# Reading an antibody interface on a Priestia XRE-family regulator

The target is an XRE family transcriptional regulator from Priestia, possibly only one domain of it: MLWQEKAKTKLGKFLHKYDIPQSELHKWTNKYVSQTMISRMCVEKEYTPTTDKVNAILKALRKYVDNDVTYEDFWM

The starting binder is an antibody Fv, made of a VH and a VL chain: VH: EVQLQQSGAELVRPGALVKLSCKASGFTITKRWIHWVKQRPEQGLEWIGWIFVVNGRTIYDPRFRGKASITADTSSNTAYLQLSSLTSEDAAVYYCATDDKGSVLSFAYWGQGTTLTVSA VL: DIQMTQSPSSLFASLGGKVTITCKASQDINDFVAWFQHKPGKGPRLLIHYTSELAPGIPSRFSGSGSGRDYSFSISNLEPEDIATYYCLQFDDVPTFGGGTKLEIK

Here is the predicted structure of the unmutated complex.
């Protein structure tokens, strides 16, 4: 399956850009955000995650990848 | 066939500066975290810091700030550890390490180590 | 800074036996623990990642468990090649190693 089919959203493209597996991001959130939910965040442009899930993703990415990522980088 | 090849042993004087290298083969370091680890026989292993090569972000253990500087050169596929103001406390074996593509931050692959000796 | 207190500092064990090594963190580290084998003259070898996940190529006689602040690592069916020093590492924050455990087999 082409990466473009698995990474339709800004978050999906970010994970692809940095070679971050969805399974690792799941673990980085201390499993708080499920792999199914991360997959949806990466492929479903209409999917609106709750604030707590968004914050867990942002915290994980800031910790290990880039301290300067914001909500607006992925959900605007 | 991921390999990390480190530079050879170094003998340096106190107060000097040294730059150790860690050349990767079998993968491109660009999207990897490269770690550096210090090993003294009676002190065990000490994590020095990492670099996420693609964006240049470094993080250091506080004990190595001002002592260590981690850099990388994607064109040569090589990471570097620079140590300044050397003392006998810096004499050690230094390792570089990196993750497996599917398991980031795992320390899955290690170099062979570089022995640093500091003598007057 | 998260401290990892590793116990014991040294062990003697018999071939075919089982040993257990523990690490206690100074705060919850949320299963972000790895375990390494280190032999003189070689780089360390990753055995266990994320508390209990066997690294590729590592035999199942190596195992890990724990949660919160308390983590354990075990080797069963001890073999002569297991003579080494073992380290835990937390990576929930700035990574820190435990003090190490030297395993000797008679």
């Amino acid at each position: 399956m082409l990466w473009q089919e698995k990474a339709k959203t800004k978050l999906g493209k970010f994970l692809h850009k940095y070679d971050i597996p969805q399974s690792e991001l799941h673990k980085w959130t201390n499993k708080y955000v499920s792999q199914t939910m991360i997959s949806r965040m990466c492929v479903e442009k209409e999917y609106t995650p709750t604030t707590d899930k968004v914050n867990a993703i942002l915290k994980a990415l800031r910790k290990y990848v880039d301290n300067d990522v914001t909500y607006e980088d992925f959900w605007m | 066939e991921v390999q990390l090849q480190q530079s050879g042993a170094e003998l340096v004087r106190p107060g000097a500066l040294v730059k150790l290298s860690c050349k990767a083969s079998g993968f491109t370091i660009t999207k990897r975290w490269i770690h550096w680890v210090k090993q003294r026989p009676e002190q065990g292993l000490e994590w020095i810091g990492w670099i996420f090569v693609v964006n240049g972000r470094t993080i250091y253990d506080p004990r190595f700030r001002g002592k260590a500087s981690i850099t990388a050169d994607t064109s040569s596929n090589t990471a570097y550890l620079q140590l300044s103001s050397l003392t006998s406390e810096d004499a050690a074996v230094y390792y570089c390490a990196t993750d497996d593509k599917g398991s980031v931050l795992s320390f899955a692959y290690w170099g062979q180590g570089t022995t640093l000796t500091v003598s007057a | 800074d998260i401290q990892m207190t590793q116990s014991p500092s040294s062990l003697f064990a018999s071939l075919g036996g089982k040993v257990t090594i523990t690490c206690k963190a100074s705060q919850d580290i949320n299963d972000f623990v790895a375990w390494f084998q280190h032999k003189p003259g070689k780089g360390p070898r990753l055995l266990i990642h994320y508390t209990s996940e066997l690294a590729p190529g590592i035999p199942s006689r190596f195992s890990g468990s724990g949660s919160g602040r308390d983590y354990s690592f075990s080797i069963s069916n001890l073999e002569p090649e297991d003579i080494a020093t073992y380290y835990c590492l937390q990576f929930d924050d700035v990574p820190t190693f435990g003090g190490g455990t030297k395993l000797e087999i008679k």

Every structure and every binding effect described here is calculated, not measured. Residues are numbered sequentially along each chain.

The site combines helical surface (His16 to Tyr18, Glu24, Lys27, Trp28, Leu61 to Val65) with loops (Asp19 to Pro21, Asn30, Asp66, Asn67). It is rich in lysine, but Tyr18, Trp28 and Tyr64 offer aromatic surface. In the starting model, VH Lys31 pairs with target Asp19, VH Trp33 and Leu105 lie against target Trp28, and VH Phe52 and Val54 cover target Tyr18. On the other chain, VL Glu53 pairs with target Lys27 and VL Asp92 with target Lys63.

## 1. VH Arg57Leu / VL Phe32Leu

What if leucine replaces both an arginine in CDR-H2 and a phenylalanine in CDR-L1? Predicted affinity falls, and the starting design stays the best so far. VH Arg57 had hydrogen-bonded to the backbone of target Arg62 and Lys63 and lain against Asn67; Leu57 only packs on Val65. VL Phe32 had covered Lys27 and Trp28, where Leu32 makes little contact. Leucine's side chain cannot hydrogen-bond, which may explain part of the loss, but the two edits are not separated.

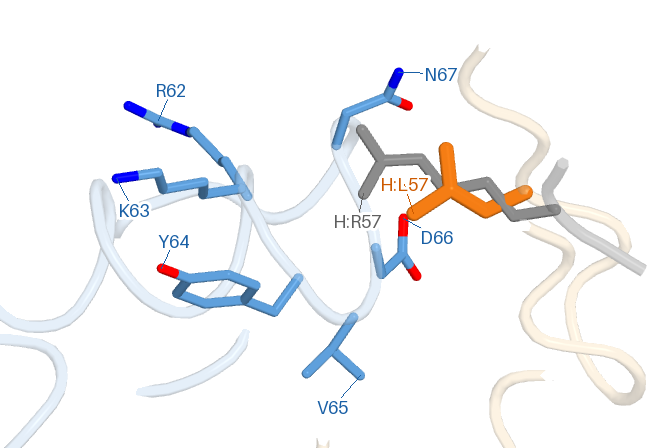
VH Arg57Leu, with the old side chain gray, the new one orange and target residues including Arg62, Lys63 and Val65 blue. Only one of the repeated predictions is pictured each time, with dashes for its possible hydrogen bonds; a bond that most other predictions lack is treated as absent in the text.

## 2. VH Val54Ser / VH Lys101Pro

Can CDR-H2 take a small polar serine at 54 while CDR-H3 takes a proline at 101? This variant comes out far behind in the prediction, so neither edit is kept. Ser54 still packs on target Tyr18, as Val54 did. Lys101 had only slight contact with Asp19 and Pro21, and Pro101 has none that lasts. The whole binding arrangement moves, and VH Arg57 loses its hydrogen bond to the backbone of Arg62. The local contacts alone do not explain so large a drop.

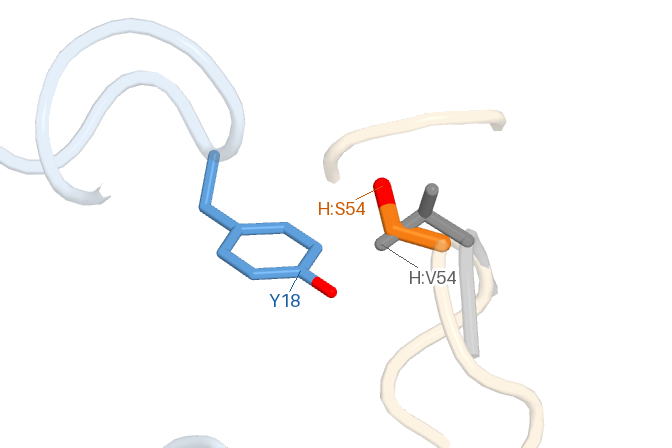
VH Val54Ser beside target Tyr18.

## 3. VL Phe32Lys / VL Phe91Leu

Two phenylalanines leave the light chain here, one for lysine in CDR-L1 and one for leucine in CDR-L3: does that help or hurt? Predicted affinity rises, and both edits are carried forward. Lys32 gives up the packing on target Lys27 and Trp28 but hydrogen-bonds to target Asn30, despite sitting near the like-charged Lys63. Position 91 keeps its backbone hydrogen bond to Tyr64. VL Tyr50 loses hydrogen bonds to Glu24 and Trp28 while gaining packing on target Lys31. A polar partner for Asn30 may help, though the pair's gain cannot be assigned to either edit.

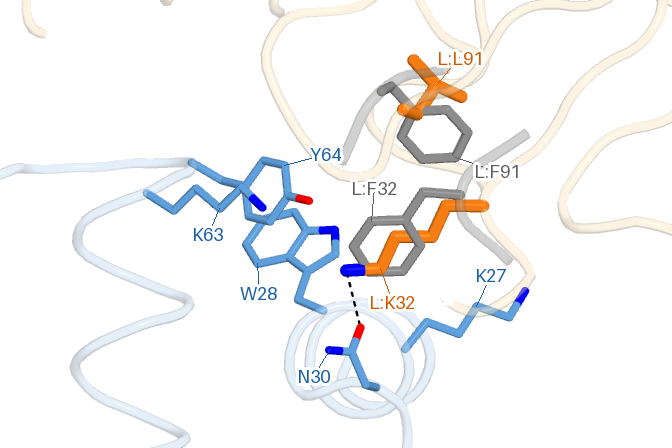
VL Phe32Lys and Phe91Leu near target Lys27, Trp28, Asn30, Lys63 and Tyr64.

## 4. VL Tyr50Phe

How much does the hydroxyl of this CDR-L2 tyrosine matter? Hardly at all: the prediction puts the variant level with the best design so far, which stays in place. Both rings pack on target Lys27 and Lys31, and Tyr50 was making no hydrogen bond to the target in this design. The likely reading is that the ring does the work here.

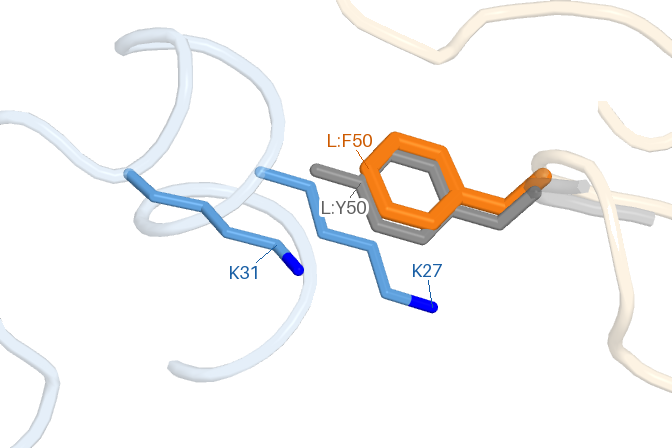
VL Tyr50Phe against target Lys27 and Lys31.

## 5. VH Val54Ala / VH Val104Pro

What follows from trimming Val54 to alanine in CDR-H2 and putting proline at 104 in CDR-H3? A predicted gain, and both edits join the best design so far. Ala54 still packs on target Tyr18. Val104 had a backbone hydrogen bond to Glu24 and packed on Glu24 and Trp28; Pro104 loses that bond, keeps the packing and adds Pro21. Wider nonpolar contact at 104 may outweigh the lost bond, but the edits were made together.

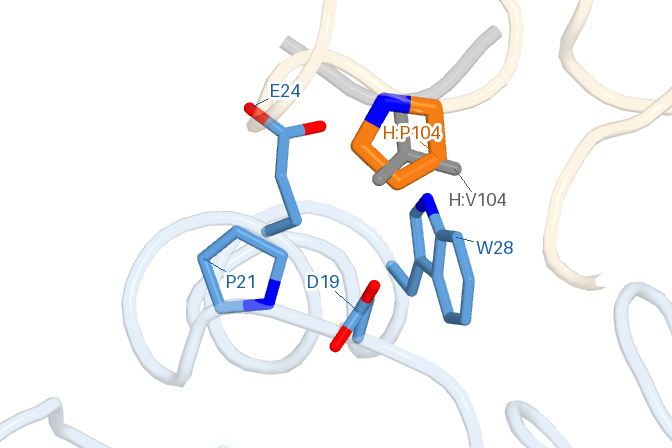
VH Val104Pro near target Asp19, Pro21, Glu24 and Trp28.

## 6. VH Trp33Arg / VH Arg57Tyr

Suppose CDR-H1 trades its tryptophan for arginine while CDR-H2 trades its arginine for tyrosine. Is that a fair swap? The variant comes out behind in the prediction and is set aside. Tyr57 keeps the hydrogen bonds to the backbone of Arg62 and Lys63 and touches more of the target, adding Tyr64 and Val65. Arg33 keeps the bond to the backbone of Tyr64 but loses Trp33's packing on Trp28, and VH Lys31 no longer packs on target Lys17. Losing an aromatic surface at 33 is a plausible cause, not an isolated one.

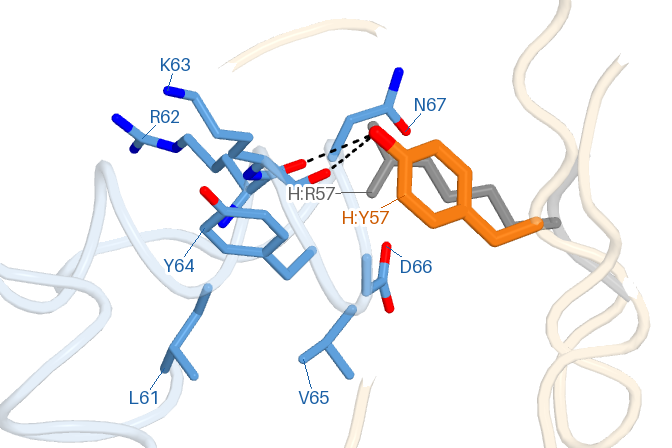
VH Arg57Tyr among target Arg62, Lys63, Tyr64, Val65, Asp66 and Asn67.

## 7. VH Pro104Val / VL Lys32Phe

Would the starting residues serve better at these two positions after all? No: there is a large predicted loss, and Pro104 and Lys32 stay. Val104 gives up contact with Pro21. Phe32 regains packing on target Lys27 and Trp28 but loses Lys32's hydrogen bonds to Asn30 and Tyr64, which a phenylalanine side chain cannot make. The binding arrangement also shifts, so the blame cannot be divided.

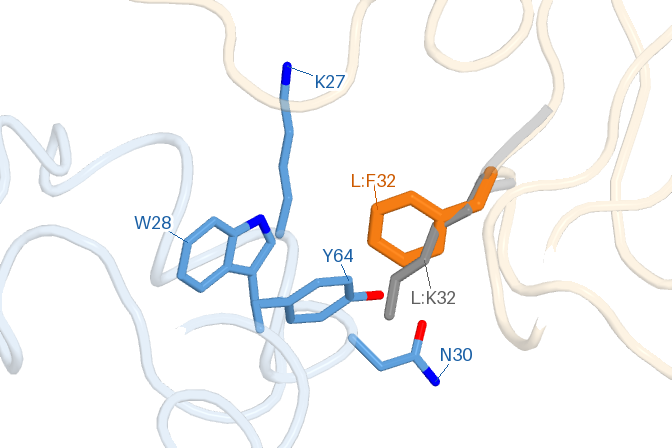
VL Lys32Phe near target Lys27, Trp28, Asn30 and Tyr64.

## 8. VH Phe52Lys / VH Arg57Ser

Can CDR-H2 do without both its phenylalanine and its arginine? Predicted affinity falls steeply, and the variant is dropped. Phe52 had packed on target Tyr18 and Val65, while Arg57 bonded to the backbone of Arg62 and Lys63 and lay against Asp66 and Asn67. The variant yields no reliable arrangement, so its new contacts cannot be read. Putting a charge where a nonpolar ring was buried against Tyr18 and Val65 is a likely problem.

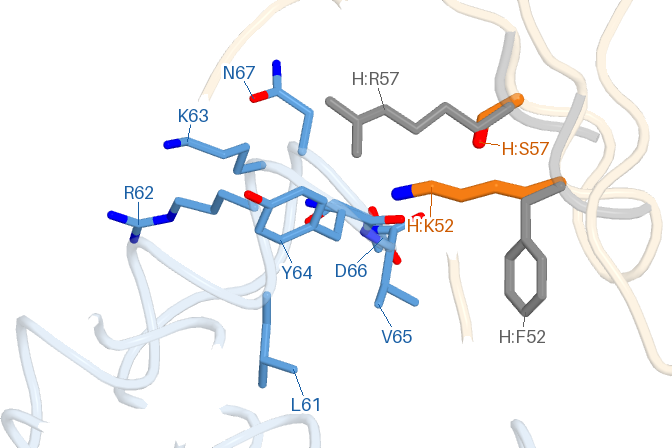
VH Phe52Lys and Arg57Ser, laid onto the earlier design's position, near target Arg62, Lys63, Tyr64 and Val65.

## 9. VL Lys32Asp

With target lysines nearby, might an acid suit position 32 in CDR-L1 better than a base? It comes out far behind in the prediction, and Lys32 remains. That residue had hydrogen-bonded to target Asn30 and Tyr64, even with Lys63 close by. No dependable arrangement emerges for Asp32. Its side chain is shorter and may not reach the same partners; simple charge attraction would have suggested the opposite result.

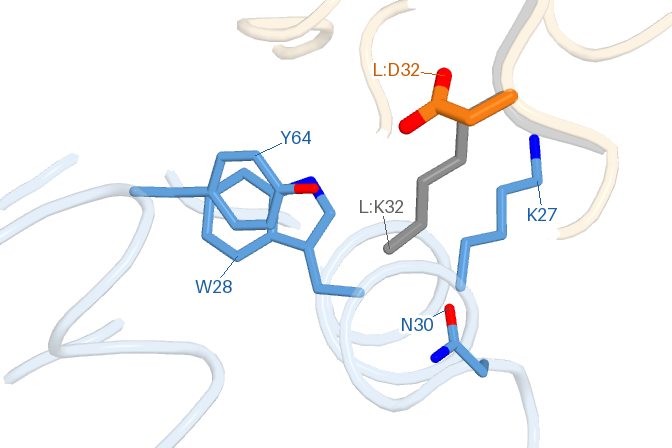
VL Lys32Asp, laid onto the earlier design's position, near target Lys27, Trp28, Asn30 and Tyr64.

## 10. VH Trp33Leu / VL Tyr50Gln

What if an aromatic ring disappears from each chain, in CDR-H1 and CDR-L2? The result is a large predicted loss, and the best design so far is unchanged. Trp33 had packed on target Trp28 and bonded to the backbone of Tyr64; Tyr50 had packed on target Lys27 and Lys31. The variant's own contacts are too uncertain to interpret. Losing both rings plausibly hurts, but the shares are unknown.

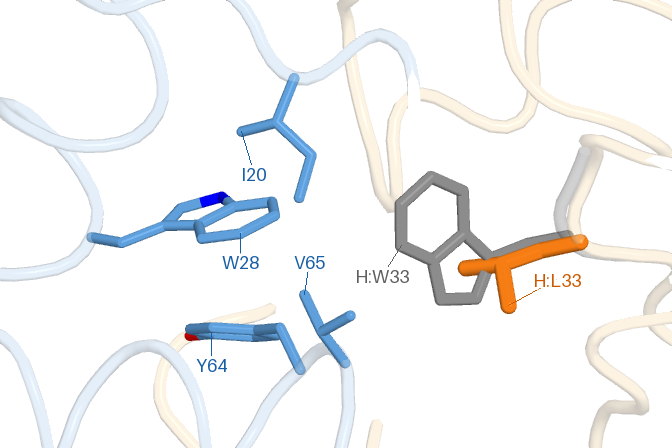
VH Trp33Leu, laid onto the earlier design's position, near target Ile20, Trp28, Tyr64 and Val65.

## 11. VL Tyr50Phe / VL Asp92Glu

Does a slightly longer acid in CDR-L3 pass unnoticed when Phe50 comes along with it? Predicted affinity falls, and neither edit is adopted. Phe50 packs on target Lys27 and Lys31 as Tyr50 did, and position 92 keeps its backbone hydrogen bond to Lys63. The contacts therefore offer no explanation. Tyr50Phe alone was neutral in an earlier design, so suspicion leans towards Glu92, without proof.

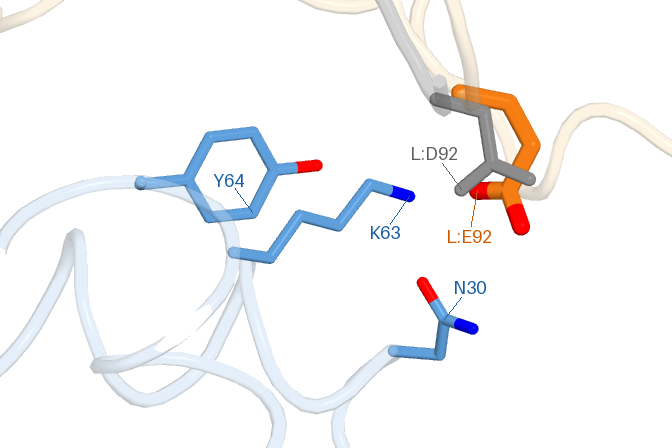
VL Asp92Glu near target Asn30, Lys63 and Tyr64.

## 12. VH Asn55Asp / VL Tyr50Asp

Could two new acids, one in each chain's second CDR, exploit this lysine-rich surface? The variant lands far behind in the prediction and goes no further. Asp50 does form a salt bridge with target Lys27, but Tyr50's packing there and on target Lys31 is gone. Asp55 bonds to Tyr18 instead of the backbone of Val65. Elsewhere, VH Lys31 loses its salt bridge with Asp19, and VH Trp33 loses its contacts with Trp28 and Tyr64. One new ion pair apparently cannot repay all that.

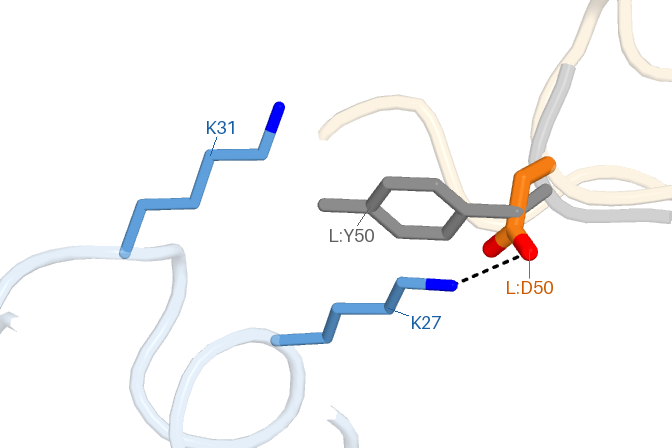
VL Tyr50Asp near target Lys27 and Lys31.

## 13. VH Ala54Arg / VH Gly102Gln

Is there room for a large arginine in CDR-H2 and a glutamine in CDR-H3? The prediction says no, by a wide margin, and Ala54 and Gly102 stay. Arg54 still packs on Tyr18, and Gln102 touches Pro21 and Glu24 as lightly as Gly102 did. The visible damage is to VH Lys31, which loses its hydrogen bond to the backbone of target Lys17 and its packing there. The bulk and charge of Arg54 may disturb that neighborhood, though Gln102 was not tested separately.

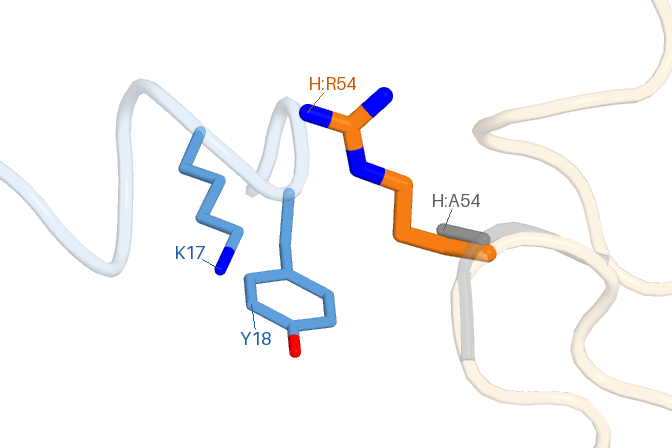
VH Ala54Arg near target Lys17 and Tyr18.

## 14. VL Asn30Glu

What does a negative charge do at position 30 in CDR-L1? It brings a predicted loss, so Asn30 is retained. Both side chains pack on target Asn30, and the variant even gains a salt bridge between VL Asp92 and target Lys63. The contacts do not account for the result.

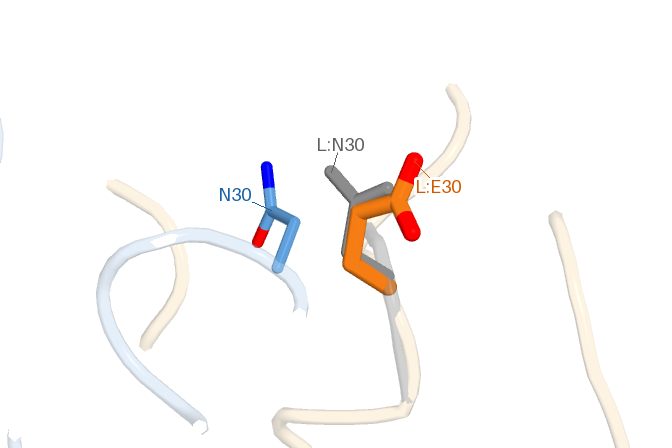
VL Asn30Glu beside target Asn30.

## 15. VH Asp99Asn

Can an edit matter in CDR-H3 at a residue that has no steady contact with the target? Here it does: predicted affinity rises, and Asn99 is carried forward. Neither side chain touches the target. Around them, VH Leu105 gains packing on Trp28 and VL Tyr50 gains contact with Glu24, including a hydrogen bond, while VH Trp33 loses packing on Trp28 and VL Tyr50 loses it on target Lys31. Removing a negative charge probably acts indirectly, but how is unclear.

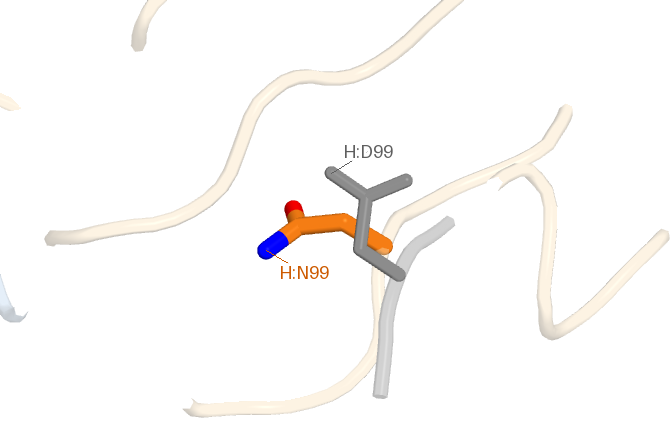
VH Asp99Asn, with no target residue close enough to be drawn.

## 16. VH Arg57Pro / VH Pro104Ala

What if proline enters CDR-H2 at 57 and leaves CDR-H3 at 104? Predicted affinity drops sharply, and both edits are rejected. Arg57 had bonded to the backbone of Arg62 and packed on Asp66 and Asn67; Pro57 makes only faint contact. Ala104 gains a backbone hydrogen bond to Glu24 and keeps Trp28, but loses packing on Glu24. VH Trp33 gains packing on Trp28 and Tyr64, yet VL Lys32 loses its bond to the backbone of Trp28. Proline's side chain cannot replace arginine's hydrogen bond, a likely part of the loss.

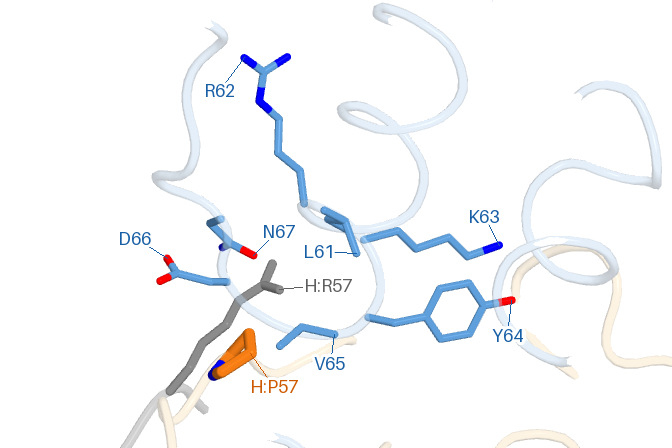
VH Arg57Pro among target Arg62, Lys63, Tyr64, Val65, Asp66 and Asn67.

## The best design overall

The best design carries VH Val54Ala / Val104Pro / Asp99Asn and VL Phe32Lys / Phe91Leu. Its predicted affinity is far above the starting design's, and its modelled interface is well defined, though whether it really binds is unknown.

The best sequence: VH: EVQLQQSGAELVRPGALVKLSCKASGFTITKRWIHWVKQRPEQGLEWIGWIFVANGRTIYDPRFRGKASITADTSSNTAYLQLSSLTSEDAAVYYCATNDKGSPLSFAYWGQGTTLTVSA VL: DIQMTQSPSSLFASLGGKVTITCKASQDINDKVAWFQHKPGKGPRLLIHYTSELAPGIPSRFSGSGSGRDYSFSISNLEPEDIATYYCLQLDDVPTFGGGTKLEIK

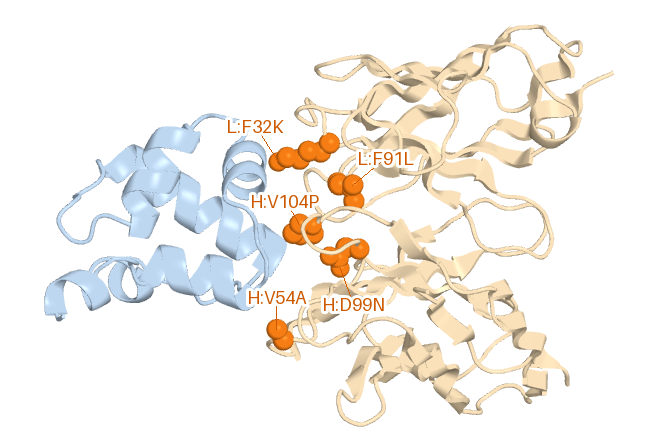
The whole complex, with the target pale blue, the binder pale orange and the side chains that differ from the start as orange spheres.

## What this target wants from a binder

The predictions favor a heavy chain that keeps arginine at 57, reaching the backbone around Arg62; leucine, tyrosine, serine and proline all came with losses, though always beside another edit. They also favor an aromatic residue at VH 33 and a nonpolar one at VH 52, again without isolated tests. At VH 54, facing Tyr18, small and nonpolar looks best, and at VH 104 proline is the favored choice; both rest on paired edits.

On the light chain, position 32 favors lysine, which can bond to Asn30 and Tyr64. Aspartate fails there on its own, while leucine and phenylalanine fail in company. Position 50 wants an aromatic ring, with or without the hydroxyl. Asparagine at 30 is better left alone, and aspartate at 92 probably is too.

The main thing to avoid is adding acids just because the surface holds lysines: each variant that introduced one fell behind in the prediction. VH Asp99Asn adds a last lesson, that a residue outside the contacts can still shift the predicted result.